The starting design is a 122-residue nanobody that sits against a mostly helical surface of a BetR domain protein from Bacillota. Both the structures and the binding outcomes described here are computed predictions, not measurements.

Target sequence: MDSQALKVELLTKRKKAGDISDALGISKSAFYRKLKGETAFTQVEIVKIREILGITNERMIEIFFNEEVS

Starting nanobody: QVQLQESGGGSVQAGGSLTLSCAASGYTSGIVRMGWFRQAPGKENEGVAAIFLKSGRATYADSVKGRFTISRDNAKDTVYLRMNSLKPEDTAIYYCASLVLLGGTLNLKRYWGQGTQVTVSS

Modelled complex:
Amino acid sequence: MDSQALKVELLTKRKKAGDISDALGISKSAFYRKLKGETAFTQVEIVKIREILGITNERMIEIFFNEEVS
Amino acid sequence: QVQLQESGGGSVQAGGSLTLSCAASGYTSGIVRMGWFRQAPGKENEGVAAIFLKSGRATYADSVKGRFTISRDNAKDTVYLRMNSLKPEDTAIYYCASLVLLGGTLNLKRYWGQGTQVTVSS
Repeated sequence: MDSQALKVELLTKRKKAGDISDALGISKSAFYRKLKGETAFTQVEIVKIREILGITNERMIEIFFNEEVS
Repeated sequence: QVQLQESGGGSVQAGGSLTLSCAASGYTSGIVRMGWFRQAPGKENEGVAAIFLKSGRATYADSVKGRFTISRDNAKDTVYLRMNSLKPEDTAIYYCASLVLLGGTLNLKRYWGQGTQVTVSS
């Protein structure tokens, strides 16, 4: 997972950590651990983030599956 | 269910050029990204180039940057790999691959072609 790219999308879309963590049903602390790459986002969480940020399927793959697509 | 047909492989002398083609059929509307992998004898499979079909954004392995160009023709569901300044080290079987997003959930599946041989002689 490309945490810098995800942070850029959050900033660009003017979303705060609280906006995302509330929508995912997790704490801000849990979200920050996932954002740092210490724990993984689930598939359900990735789908919700895509919807919240309004990003394309291509951008979602770039952020969350960059190491699975060489 | 995506089928991939490669073409354009062959033999060429070092410094020469080849263009590979990969035509997709079947569930092509679900394809997000297409690209090329290669495998030389005794070596691991490596990614060569890939292109996102919607944006046209391409990525390249460091070993081929500046020599290879990937492009797409969405009207034909086809991608091309133009390989210039070929080296003996480029000798490999080249496999087309597609990344398909299935359904409304995050169900990604990769489909492969059967490969096409590229041989570069000194």

Numbering is sequential along each chain, not by an antibody scheme, and residues are the nanobody's unless assigned to the target. CDR2 faces the target's acidic E58 and E62, while the CDR3 leucines L99, L106 and L108 cover a hydrophobic patch formed by target I46, M60, I61 and F65. CDR1 adds V32 against target E58 and I61, and framework F37 meets target S70. Each candidate is built from and compared with the parent sequence, the best design up to that point.

The first candidate alters CDR2 with F52→L, L53→A, S55→W and R57→K. F52 lies against target E58, I61 and E62, L53 and S55 hydrogen-bond to target E58, and R57 forms a salt bridge with target E62. Predicted affinity after these mutations is reduced, and the parent sequence stays. No reliable pose emerges, but tryptophan plausibly fits poorly where a small serine meets a carboxylate.

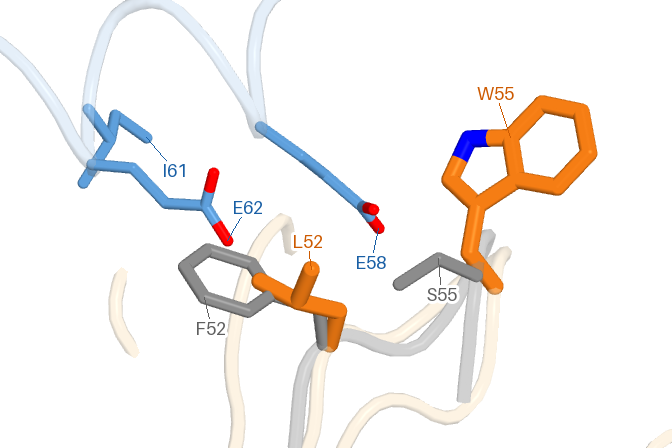
F52→L and S55→W overlaid on the parent's pose near target E58, I61 and E62, with old side chains gray, new ones orange and target residues blue. In every panel, a dashed line is a polar contact in that particular model; the text follows the consensus of the predictions, so the two can differ.

The next candidate combines V32→R, R33→V, L53→Y and L106→I. V32 contacts target E58 and I61, R33 grazes target S70, and L53 bonds to target E58 through the backbone. L106 makes a backbone hydrogen bond with target Q43 and rests on target I46, M60 and F65. All told, the variant is predicted to bind more weakly. Its placement is uncertain, and no single mutation can be blamed.

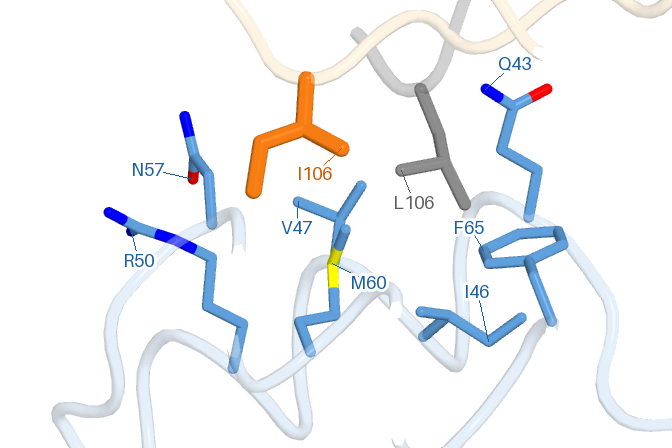
L106→I among target Q43, I46, M60 and F65.

V32→Y, R57→M, L99→F and L108→M replace three residues that contact target I61, along with the arginine paired with target E62. The likely result is worse binding, with no dependable pose. Two new aromatic rings may crowd target I61, and methionine cannot form the salt bridge.

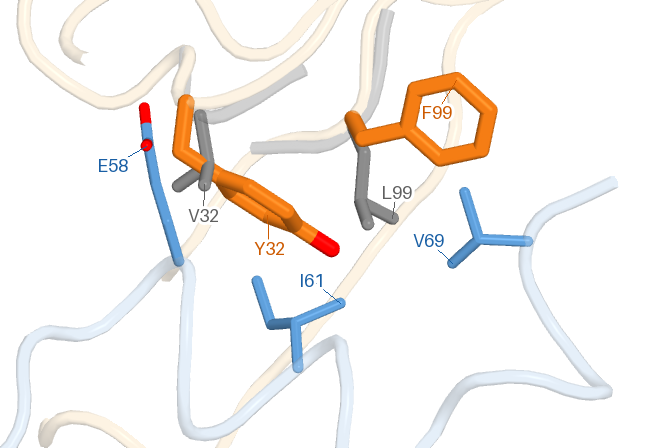
V32→Y and L99→F overlaid on the parent's pose near target E58, I61 and V69.

Another candidate carries R33→L, F52→W, S55→D and L101→F. The original residues touch, respectively, target S70 (lightly), the E58/I61/E62 surface, E58 and N57. With these mutations, the binder is expected to bind less tightly. Its geometry is unresolved, although an aspartate beside target E58 could introduce charge repulsion.

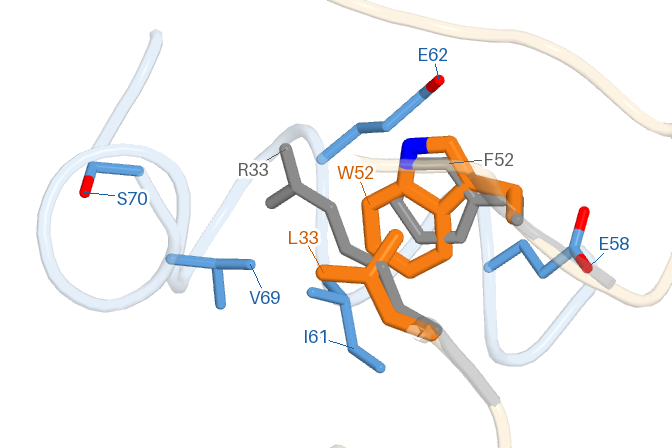
F52→W and R33→L overlaid on the parent's pose near target E58, I61, E62 and S70.

R57→Q and R110→Y exchange two arginines, one paired with target E62 and the other, in CDR3, just reaching target E68. The mutant looks like a step backward in predicted binding. It has no trustworthy pose, but losing two positive charges near acidic residues is a possible cause.

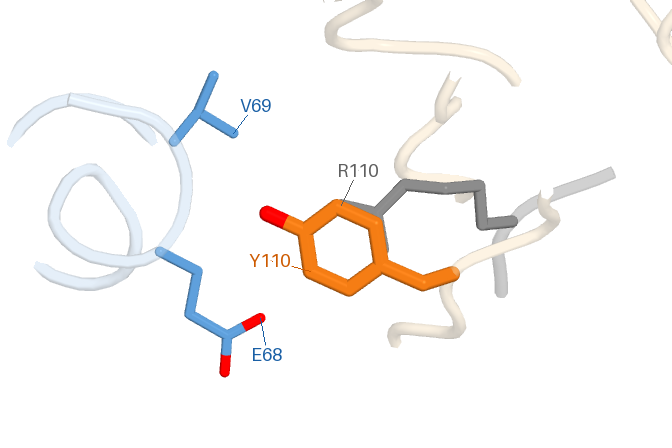
R110→Y beside target E68 and V69.

R110→Y next appears with L106→F, which puts a ring in place of the leucine on target Q43, I46, M60 and F65. For this variant, the computed strength of binding shrinks. The model cannot place it with confidence, and the effect of the tyrosine remains entangled with that of its partner mutation.

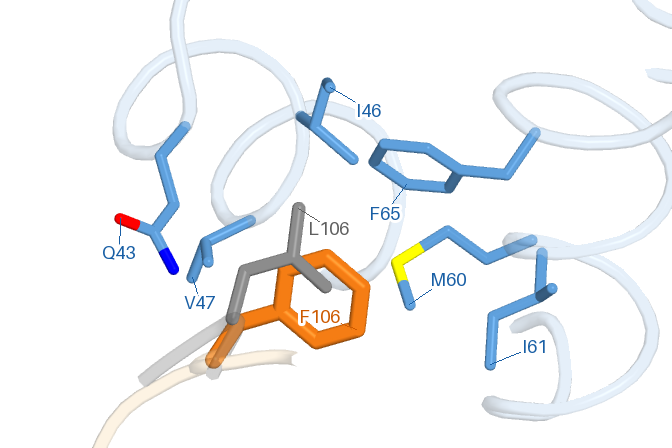
L106→F among target Q43, I46, M60, I61 and F65.

F52→W and R57→K preserve the aromatic character against target E58, I61 and E62 and the positive charge opposite target E62. Predicted affinity is reduced, and no clear pose is found. Chemical class alone may be insufficient, since tryptophan is bulkier than phenylalanine and lysine lacks arginine's broad hydrogen-bonding head.

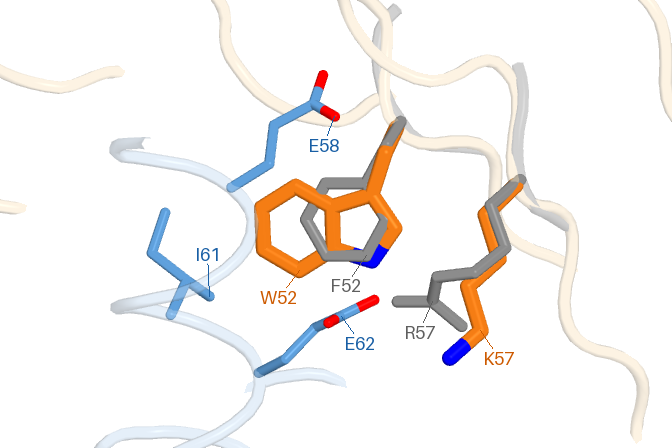
F52→W and R57→K overlaid on the parent's pose near target E58, I61 and E62.

The following candidate has L53→F, R57→Y, L106→V and L108→K. The CDR2 pair contacts target E58 and E62, while the CDR3 leucines share target F65 and L108 also covers target I61. Overall, the variant is predicted to bind more weakly, so the starting design remains the parent sequence. Its pose is unsettled, but a charged lysine on hydrophobic surface and the missing salt bridge are both plausible costs.

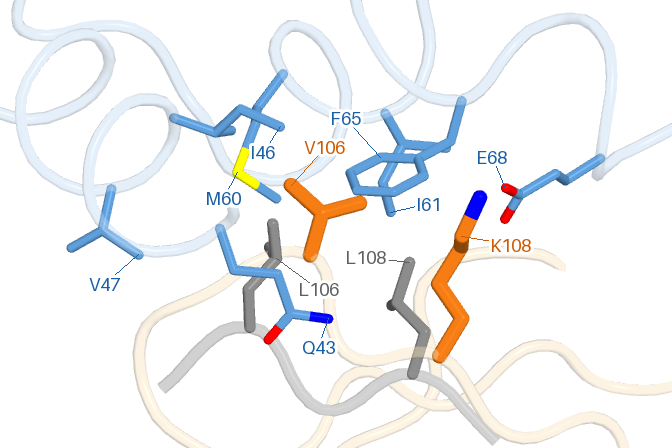
L106→V and L108→K overlaid on the parent's pose near target I46, M60, I61 and F65.

F52→Y, K54→S, L106→G and L108→I come next. F52 spans target E58, I61 and E62, K54 has a backbone hydrogen bond to target E58, and the two leucines cover the hydrophobic patch, with L106 also bonded to target Q43. Better binding is the predicted result, and this candidate becomes the parent sequence.

Y52 keeps the phenylalanine's contacts, and S54 rests against target E58 without the hydrogen bond. G106 only skims target Q43 and V47, while I108 takes over the backbone bond to target Q43 and packs against target M60, I61 and F65. R33 gains a hydrogen bond to the backbone of target F65, and L99 now meets that residue. Glycine may let CDR3 reseat around I108, although none of the four mutations is tested alone.

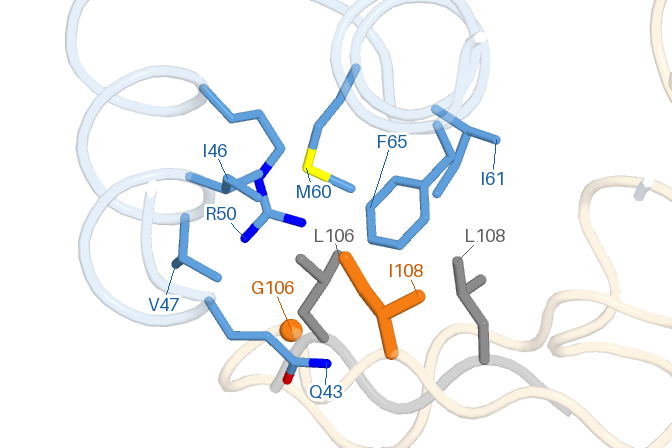
L106→G and L108→I near target Q43, V47, M60, I61 and F65.

L53→H, S55→Q, R57→K and L99→Y are then introduced. L53 now only brushes target E58, S55 hydrogen-bonds to it, R57 pairs with target E62, and L99 lies on target F65. The binder is expected to bind far less tightly, and the candidate is dropped. No credible pose results, but longer side chains at 55 and 99 may disturb closely fitted contacts.

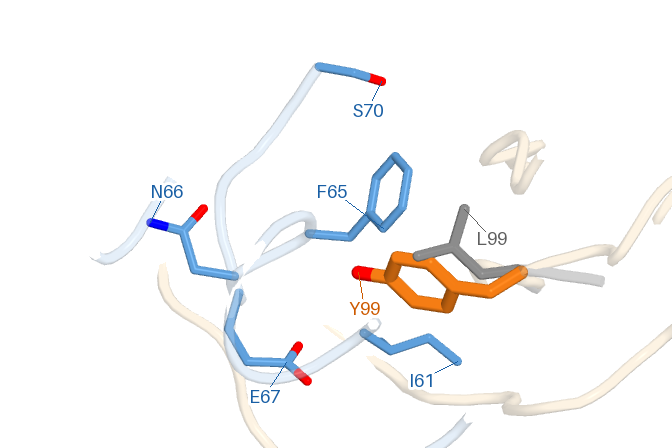
L99→Y near target I61, F65 and E67.

R110→H changes a single residue, which in the current parent sequence forms a salt bridge with target E67. The mutant looks like an improvement in predicted binding and is carried forward. H110 packs against target F65 and E68 and hydrogen-bonds to the latter, while A50 gains contact with target V69. A compact ring that both packs and hydrogen-bonds apparently suits this edge of the patch better than a long, charged side chain.

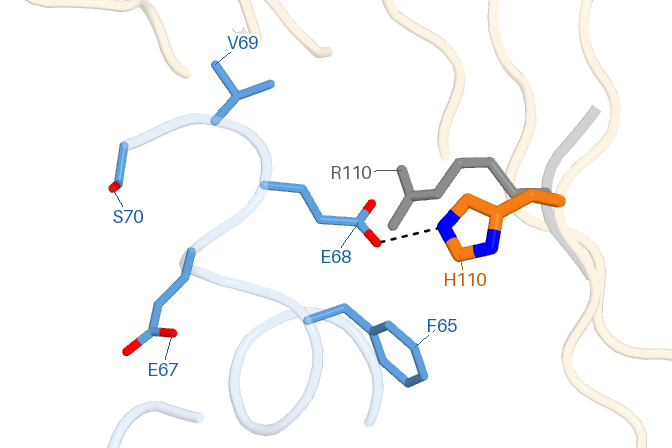
R110→H near target F65, E67, E68 and V69.

S54→T and G106→Q enlarge two small residues that make only glancing contact, S54 with target E58 and G106 with target Q43 and V47. Computed binding strength shrinks sharply, and the pose becomes unreliable. Such light contacts do not explain the loss, though either residue could matter for loop shape.

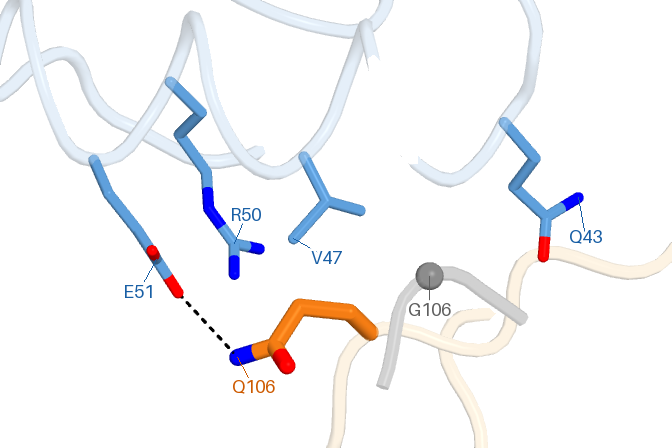
G106→Q near target Q43, V47, R50 and E51.

Y52→K and G106→T replace the ring on target E58, I61 and E62 and the glycine beside target Q43 and V47. Predicted affinity is greatly reduced, with no well-defined pose. Lysine complements the glutamates in charge, but it may not replace the flat packing surface of a ring.

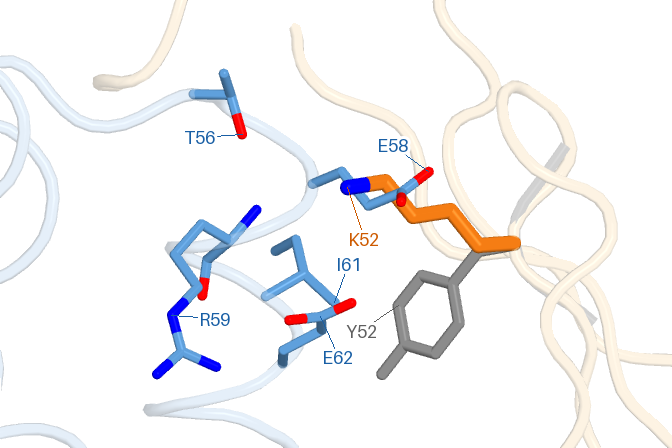
Y52→K overlaid on the parent's pose near target E58, I61 and E62.

Y52→K is also paired with S54→T, changing two CDR2 residues that touch target E58 and leaving G106 intact. Taken together, they are predicted to weaken binding greatly, and the placement is again doubtful. Because each mutation also occurs in another unfavorable pair, either or both could be responsible.

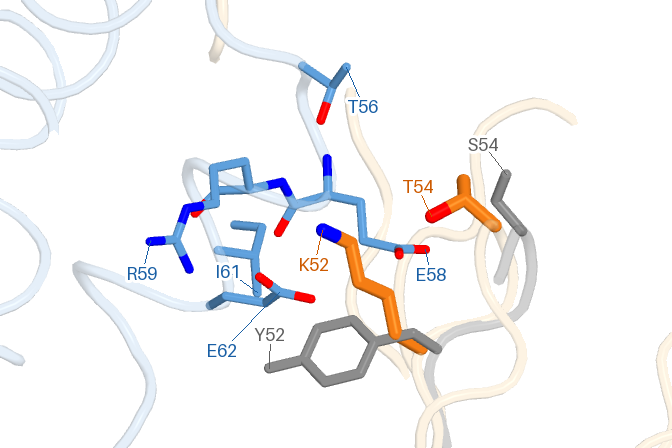
Y52→K and S54→T overlaid on the parent's pose near target T56, E58, I61 and E62.

Y52→F and G106→L restore two starting residues, alongside N107→D and I108→V. Y52 covers target E58, I61 and E62, G106 and N107 lightly touch target Q43, and I108 bonds to target Q43 and packs against target I61 and F65. Much worse binding is likely, and no convincing pose is obtained. Valine may underfill the patch, or leucine may obstruct the reseated loop.

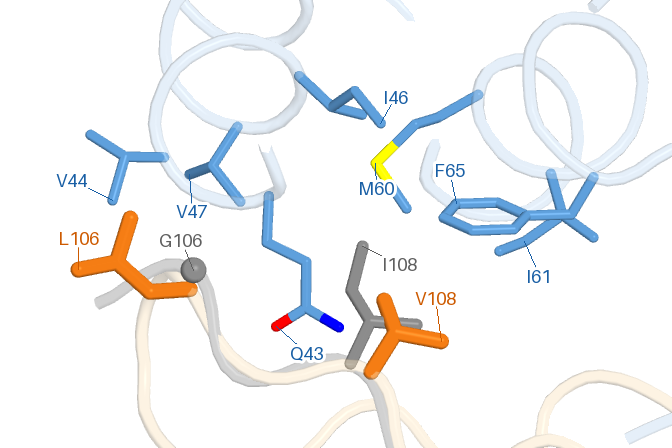
I108→V and G106→L near target Q43, M60, I61 and F65.

R57→T alone replaces the arginine that packs against target E62 and forms a salt bridge with it. With this mutation, the binder is expected to bind far less tightly, and the parent sequence is retained. Although the pose is indeterminate, the loss traces to one position. Short, neutral threonine presumably cannot replace the ion pair, and the unfavorable lysine-containing candidates suggest, without proving, that arginine's shape also matters.

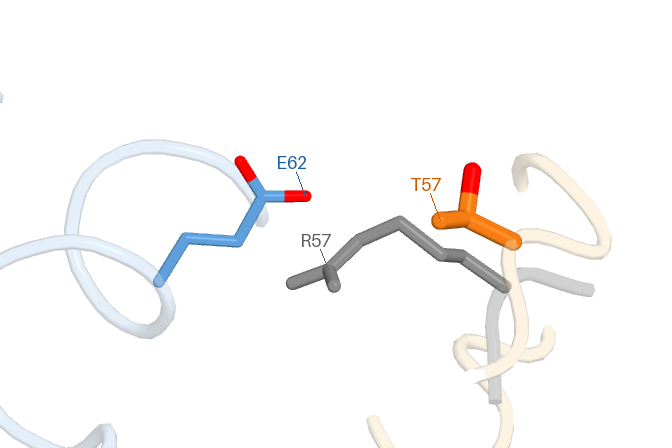
R57→T beside target E62.

L101→F and N107→V alter CDR3, where L101 rests on target N57 and N107 just touches target Q43. The mutant looks like an advance in predicted binding and becomes the parent sequence. F101 reaches target V47 and M60 as well as N57, V107 remains marginal, and R33 gains packing against target I61. Wider hydrophobic coverage by the ring is the likelier explanation, but it is not isolated, and L101→F also appeared in an earlier, unfavorable combination.

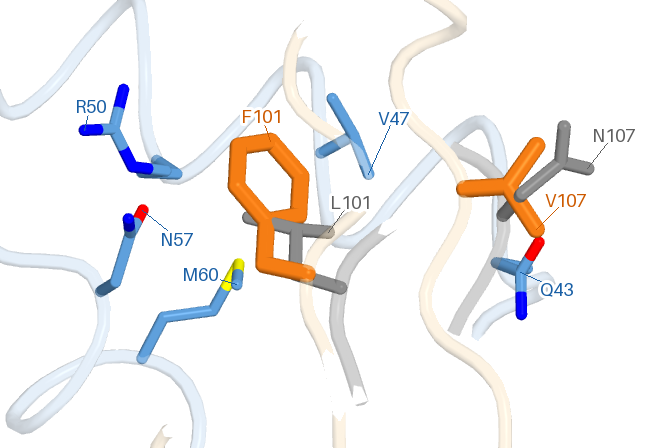
L101→F and N107→V near target Q43, V47, N57 and M60.

This candidate is the best design overall, carrying F52→Y, K54→S, L101→F, L106→G, N107→V, L108→I and R110→H. It is predicted to bind far better than the starting design, with moderate confidence in the modelled interface.

Final nanobody: QVQLQESGGGSVQAGGSLTLSCAASGYTSGIVRMGWFRQAPGKENEGVAAIYLSSGRATYADSVKGRFTISRDNAKDTVYLRMNSLKPEDTAIYYCASLVFLGGTGVIKHYWGQGTQVTVSS

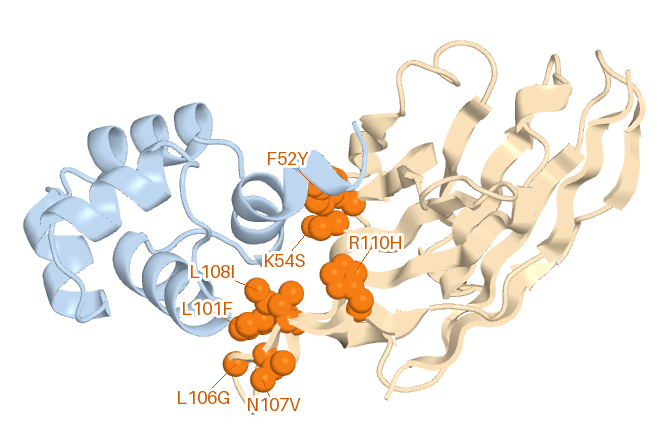
The final complex, with the target pale blue, the nanobody pale orange and side chains that differ from the start shown as orange spheres.

The predictions favor a binder that covers the target's hydrophobic patch while satisfying the glutamates around it. Nonpolar V32, L99, F101 and I108 together cover target V47, M60, I61 and F65, and I108 adds a backbone hydrogen bond to target Q43. On the acidic side, the favored arrangement is a tyrosine-sized ring at 52, a small hydrogen-bonding serine at 55 for target E58, and arginine at 57 for target E62. Near target F65 and E68, histidine at 110 supplies packing and a hydrogen bond, while R33 bonds to the backbone of the former and forms a salt bridge with the latter.

The clearest change to avoid is loss of R57, since every candidate replacing it is predicted to bind more weakly. More tentatively, because the evidence comes from combined mutations, the predictions disfavor tryptophan or a nonaromatic residue at 52, bulk or negative charge at 55, aromatic rings at 99, a charge at 108, and enlarging S54 or G106 once they are in place.